A binder at this site on the endoribonuclease YbeY from an Omnitrophica bacterium faced a mixed chemical problem: it had to cover exposed leucines and aromatic rings while accommodating the acidic and basic side chains among them. The surface ran from a helix across several strands to a loop.

Target sequence: MKIEITNRQKIKRVNLKQLRRYLTKTARLLSISGKKISLLLCDNKLITDLNQRYFKKARPTDVIAFNLSDCFDPDYLGEVVVSVEEAVKVSGQLDLPWQEELLLYCVHGVLHLLGYDDRSKIKRAAMEKKQLQIMRVIK

The starting design was a 72-residue minibinder that met the target with two helices: DELKRFLERYQRRKKRALKLYDETLKEYEEARKNGDFKGAKEFQKKLAKLLKIYFILALLAYLIIKDEEEEQ

Computed backbone of the complex, before any changes:
Amino acid sequence: MKIEITNRQKIKRVNLKQLRRYLTKTARLLSISGKKISLLLCDNKLITDLNQRYFKKARPTDVIAFNLSDCFDPDYLGEVVVSVEEAVKVSGQLDLPWQEELLLYCVHGVLHLLGYDDRSKIKRAAMEKKQLQIMRVIK
Amino acid sequence: DELKRFLERYQRRKKRALKLYDETLKEYEEARKNGDFKGAKEFQKKLAKLLKIYFILALLAYLIIKDEEEEQ
Repeated sequence: MKIEITNRQKIKRVNLKQLRRYLTKTARLLSISGKKISLLLCDNKLITDLNQRYFKKARPTDVIAFNLSDCFDPDYLGEVVVSVEEAVKVSGQLDLPWQEELLLYCVHGVLHLLGYDDRSKIKRAAMEKKQLQIMRVIK
Repeated sequence: DELKRFLERYQRRKKRALKLYDETLKEYEEARKNGDFKGAKEFQKKLAKLLKIYFILALLAYLIIKDEEEEQ
């Protein structure tokens, strides 16, 4: 999978090569190796402003996914925006590696681009199960 | 330099979305003229998606420029 990463944060030094490797493995498991995505790594200020301006919700969020397929480039799935700041915050509260939390946000965003959603209890459970399966294999 | 390449990517995709919108608008108008209401409805859905794509790309570019200016 082609992954175009834009890093707009100074919270952590993210190993972009390793992140690309994990997401390429994710794409293989999901049978989307021929697709393209854009990934924006940001802080809480940027993702909150995006969430407020686009969804009109002034609440914190960890990942936003925009499905941009179908109309522009059939191989381009879209943009995944993730907050490294939120990953550090949540992982610190859970006493987990921040790199693992960040990877989970990216995997979650990719699943959203594929049409998974978490609006219902059943759909959320299915998505979480898929996330865990992927995380166990790619690490 | 990385920011410059990133903004160029958004600008190129934004321009392409607008070009596709203009092309799709012509197809929509032709379908209406010919009485192809089913086809016109599908083109209308595509037009709405292309406007959404354009807006998202413009918003992302705007927020990144704003973020860069505030860091300085």

All structures and all gains or losses in binding described here came from computation, not from measurement. Each step was applied to the template, meaning the best design up to that point, and compared with it.

The first step combined F6R and I53E. Phe6, in the binder's first helix, had rested against target Thr6, and Ile53, in its second helix, against target Leu68. Predicted binding was weaker, and the starting design remained the template. Arg6 formed a salt bridge with target Glu79 and hydrogen bonds to target Thr6 and nearby backbone. Glu53 still touched Leu68 but lay near target Asp70, so repulsion may have outweighed the new bonds, although neither substitution was tested alone.

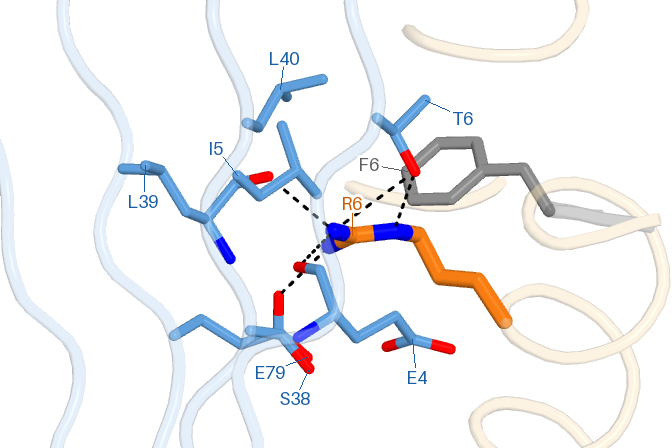
F6R near target Glu4, Thr6, Leu39 and Glu79, with the old side chain in gray, the new one in orange and target residues in blue. Each close-up shows one of several predicted models, with close polar atoms joined by dashes; a bond that most other predictions lack is treated as absent in the text.

Next, I53V removed a methylene group from the binder isoleucine that lay against target Leu68. This was predicted to improve binding and was carried forward. Val53 kept that contact and added target Phe72, while binder Leu63 reached target Leu46. The smaller hydrophobic side chain probably let the helix settle more closely against the target loop.

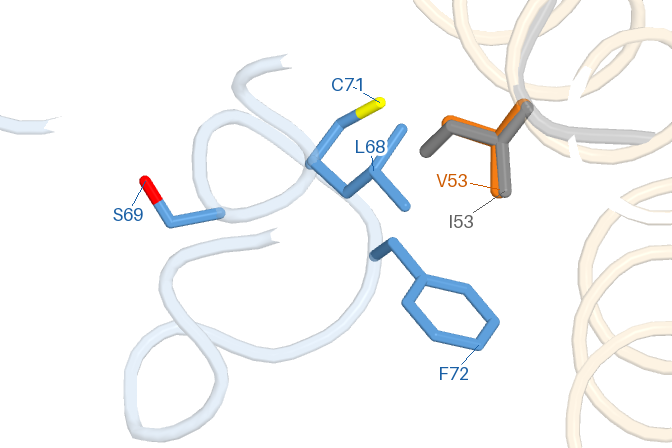
I53V beside target Leu68, Ser69, Cys71 and Phe72.

D67Q replaced a binder aspartate that paired with target Arg8, touched target Leu46 and sat near the like charge of target Asp43. Predicted affinity was essentially unchanged, so Asp67 stayed. Gln67 hydrogen-bonded to both Arg8 and Asp43. These bonds and the relief of repulsion plausibly offset the lost salt bridge.

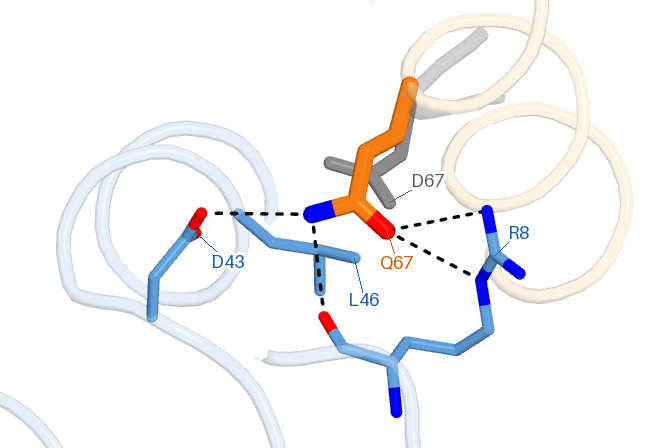
D67Q with target Arg8, Asp43 and Leu46.

In the first helix, R9L removed an arginine that formed a salt bridge with target Glu4 and a hydrogen bond with target Thr6. The variant was inferior by the score and was dropped. Leu9 still lay against Glu4 but could make neither polar interaction. Binder Arg5 took up a salt bridge to Glu4, apparently without making up the loss.

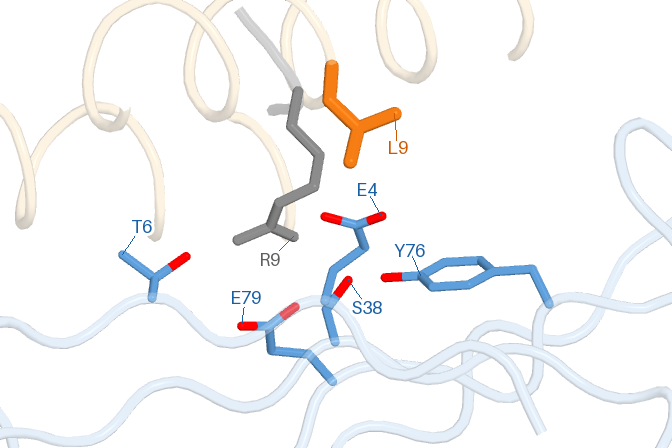
R9L facing target Glu4, Thr6 and Ser38.

L50V and E70R were then introduced together. Binder Leu50 had contacted target Cys71 and Phe72, and binder Glu70 had paired with target Lys45. The combination was predicted to destabilize the complex and was not kept. Val50 made no lasting contact with the target, while Arg70 bridged to target Asp43 but brought a positive charge close to Lys45. Either the shorter reach or the charge reversal could have been responsible.

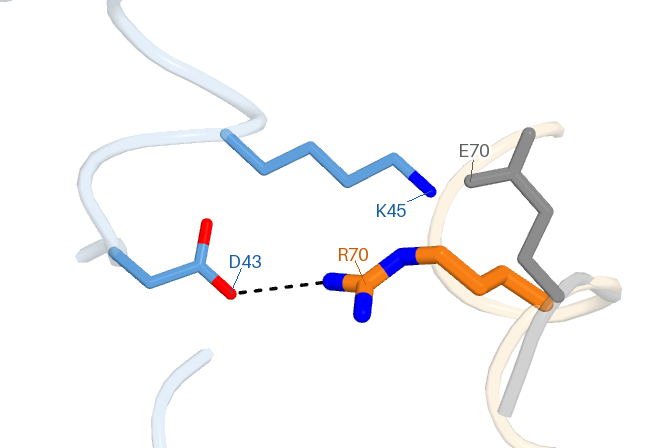
E70R near target Asp43 and Lys45.

L60W placed an indole ring where a binder leucine had fitted against target Leu50 and Glu79. Predicted binding was far weaker, and Leu60 was retained. The binder could no longer be positioned reliably on the target, so no new contacts could be assigned. Tryptophan was most likely too large for this space between the target's helix and strands.

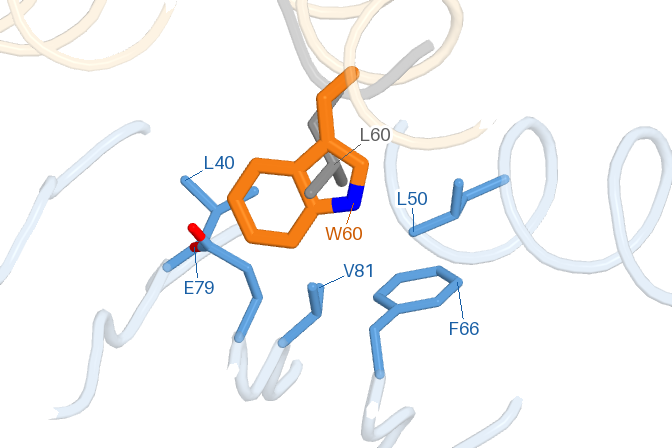
L60W among target Leu40, Leu50, Phe66, Glu79 and Val81.

One helical turn away, L57H changed a binder leucine that touched target Leu68. The substitution was predicted to impair binding and was discarded. His57 lay against target Tyr76 and hydrogen-bonded to it, but no longer met Leu68. A polar contact seemed to be a poor exchange for nonpolar cover of that leucine.

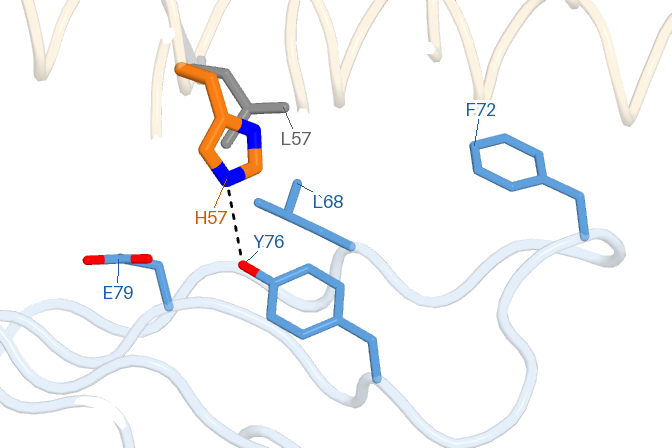
L57H with target Leu68, Phe72, Tyr76 and Glu79.

K49Y replaced a binder lysine that formed a salt bridge with target Asp70 and lay along target Cys71. Predicted affinity was lower, leaving the template as it was. Tyr49 made a hydrogen bond to the backbone of target Ser69 in place of those contacts, suggesting that this acidic loop was better served by a flexible, positive side chain.

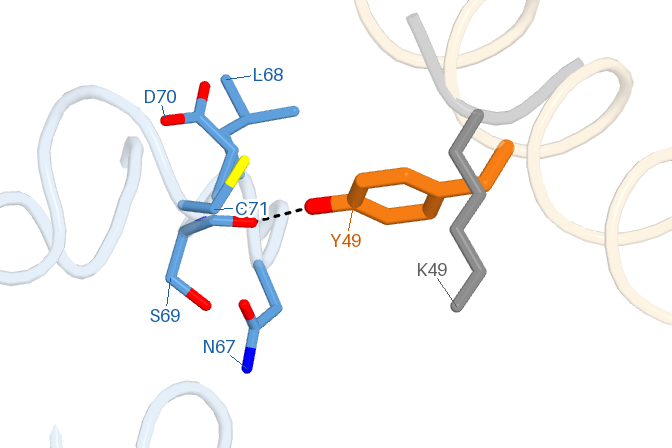
K49Y beside the target segment from Asn67 to Cys71.

The following step paired R13H with V53N. Binder Arg13 had bridged to target Glu4 and contacted target Phe72 and Tyr76, though near the positive target Lys36; binder Val53 had touched target Leu68 and Phe72. The pair was inferior by the score and was set aside. His13 kept the aromatic contacts without the salt bridge, Asn53 lay against target Leu68 and Cys71, and binder Tyr10 lost its hold on target Glu79. The missing charge, or the cost of stripping water from an amide beside a leucine, could explain the result.

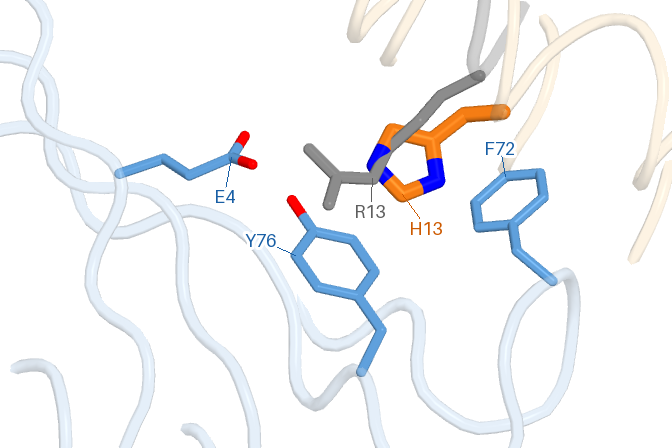
R13H near target Glu4, Phe72 and Tyr76.

K49L and L50K exchanged two binder neighbors, the lysine paired with target Asp70 and the leucine resting on target Cys71 and Phe72. The swap was predicted to destabilize the complex severely and was rejected. Leu49 had no persistent partner, and Lys50 only grazed Cys71. Because the binder's composition was unchanged, the placement of charged and nonpolar groups appeared to matter more here than net charge.

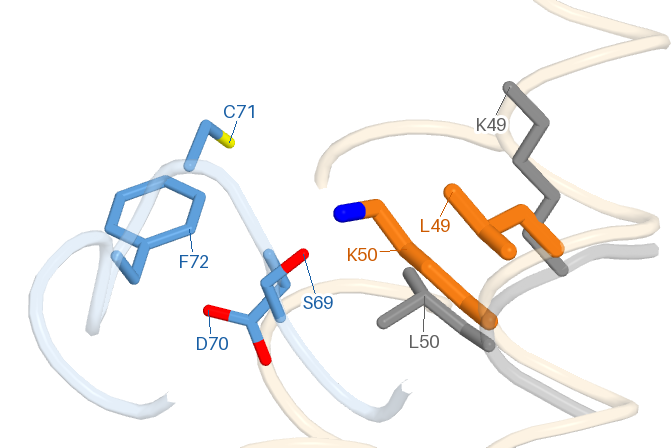
K49L and L50K alongside target Ser69, Asp70, Cys71 and Phe72.

L57M was next combined with K66Q. Binder Leu57 had contacted target Leu68, and binder Lys66 had paired with target Asp49 while lying near target Arg53. Predicted binding was weaker, and neither substitution was kept. Met57 only brushed target Leu68 and Tyr76, and Gln66 made marginal contact with target Lys45 and Arg53. Any relief of repulsion from Arg53 was probably outweighed by the lost salt bridge, the looser packing or both.

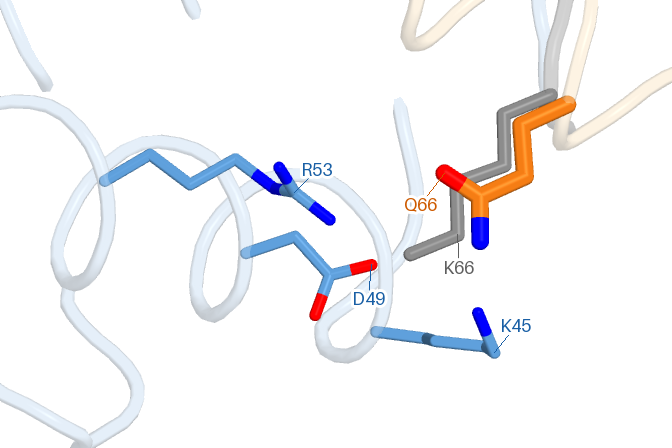
K66Q with target Lys45, Asp49 and Arg53.

Y10H and L63V each introduced a smaller side chain. Binder Tyr10 had leaned on target Glu79 and hydrogen-bonded to it, while binder Leu63 had touched Leu46, Asp49 and Leu50 of the target helix. This design was superior by the score and became the template. His10 preserved the hydrogen bond and Val63 contacted Leu46. Elsewhere, binder Leu60 gained target Phe66, and binder Glu2 bonded to the backbone of target Asn7. Reduced bulk may have improved the seating of the helices, but the credit could not be divided between the substitutions.

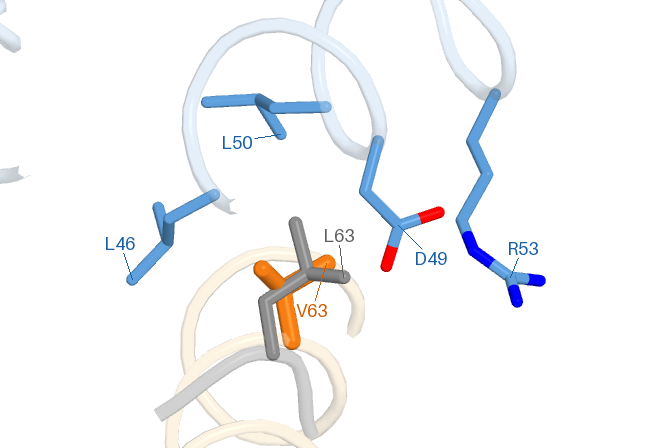
L63V facing target Leu46, Asp49, Leu50 and Arg53.

On this template, L50E and L60M altered binder Leu50, which touched target Phe72, and binder Leu60, which touched target Leu50, Phe66 and Glu79. Together they were predicted to impair binding, so both leucines stayed. Glu50 found no stable contact, and Met60 kept Phe66 and Glu79 but lost target Leu50. A carboxylate was probably ill suited to the acidic loop, and methionine may have filled its space less well than branched leucine.

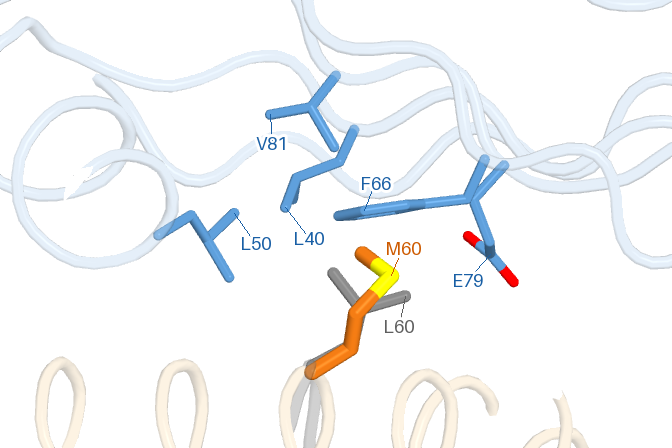
L60M among target Leu40, Leu50, Phe66, Glu79 and Val81.

H10F and L60F put phenylalanine in place of the binder histidine that hydrogen-bonded to target Glu79 and the binder leucine that met target Leu50, Phe66 and Glu79. Predicted affinity was much lower, and the template was unchanged. Phe60 kept the leucine's partners and added target Val81, while Phe10 touched Glu79 without bonding to it. The added contact may have reflected crowding, and enclosing a carboxylate between nonpolar rings could also have been costly, even though binder Arg9 now paired with it.

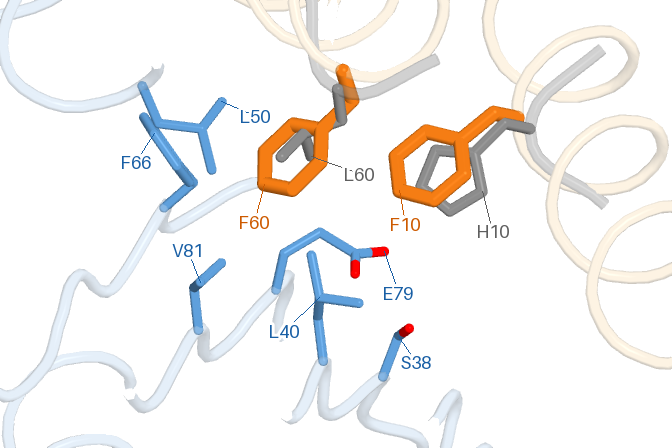
H10F and L60F around target Leu50, Phe66, Glu79 and Val81.

F6Y and L20N both lay in the binder's first helix, where Phe6 had contacted target Thr6 and Leu20 had contacted target Phe72. Predicted binding was stronger, and both entered the template. Tyr6 kept Thr6, reached target Leu40 and Glu79, and hydrogen-bonded to the latter. Asn20 still touched Phe72, although binder Arg13, Arg16 and Ala17 lost that ring, and binder Lys49 gained hydrogen bonds to target Asn67 and the Ser69 backbone. Adding a hydroxyl while keeping the aromatic ring was a plausible source of the gain, but F6Y was not tested alone.

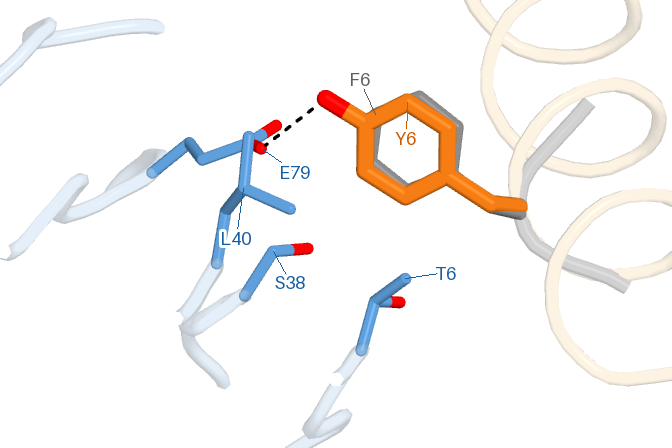
F6Y with target Thr6, Ser38, Leu40 and Glu79.

F37K changed a phenylalanine in the binder's second helix that had no consistent contact with the target. Predicted binding stayed about the same, and the substitution was not adopted. Lys37 likewise found no partner, as expected for a position away from the interface.

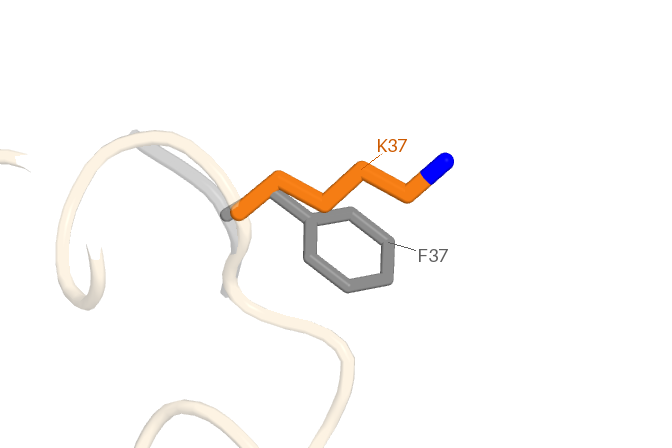
F37K, with no target residue near enough to be drawn.

K46Q and Y54H replaced binder Lys46, which touched target Cys71, and binder Tyr54, which had no regular partner on the target. The variant was comparable by the score, so the template stood. Gln46 maintained the Cys71 contact and His54 remained unengaged, suggesting that the contact at position 46 did not depend on charge.

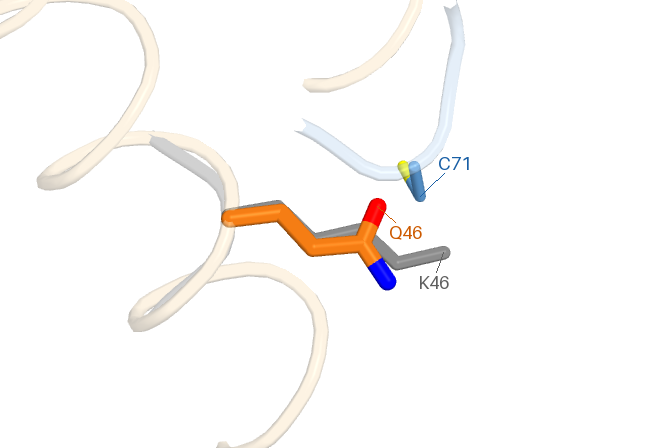
K46Q beside target Cys71.

The best design overall carried F6Y, Y10H, L20N, I53V and L63V. Its predicted binding was far stronger than that of the starting design, and its interface was modelled with confidence.

Final sequence: DELKRYLERHQRRKKRALKNYDETLKEYEEARKNGDFKGAKEFQKKLAKLLKVYFILALLAYVIIKDEEEEQ

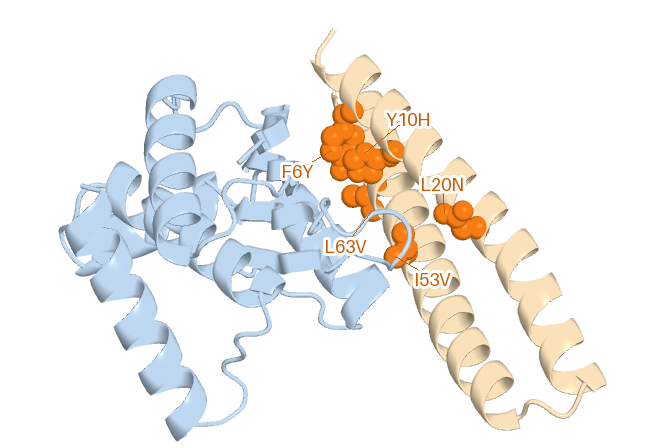
The whole final complex, with the target in pale blue, the binder in pale orange and the side chains that differ from the start as orange spheres.

The predictions favored a binder whose second helix presented a hydrophobic face of moderate bulk. Binder Leu60, flanked by Phe55, Ile56 and Leu59, covered the target patch of Leu50, Tyr54 and Phe66, while binder Leu50, Val53 and Leu57 covered target Leu68 and Phe72. Valine was preferred to isoleucine at binder position 53 and was part of a favorable pair at 63. On the first helix, the favored design offered hydrogen-bonding rings, Tyr6 and His10, to target Glu79. Around this core, binder Arg9 and Arg13 paired with target Glu4, and binder Lys49 engaged the acidic loop. Binder Lys66 paired with target Asp49, binder Asp67 and Glu68 with target Arg8, and binder Glu70 with target Lys45, although glutamine served about as well at 67.

The predictions most strongly disfavored designs with an aromatic ring at binder position 60 or with the lysine and leucine at 49 and 50 exchanged. They also argued against removing the positive charge at 9 or 49 or replacing the leucine at 57 and, from paired substitutions only, against polar side chains at 50 and 53.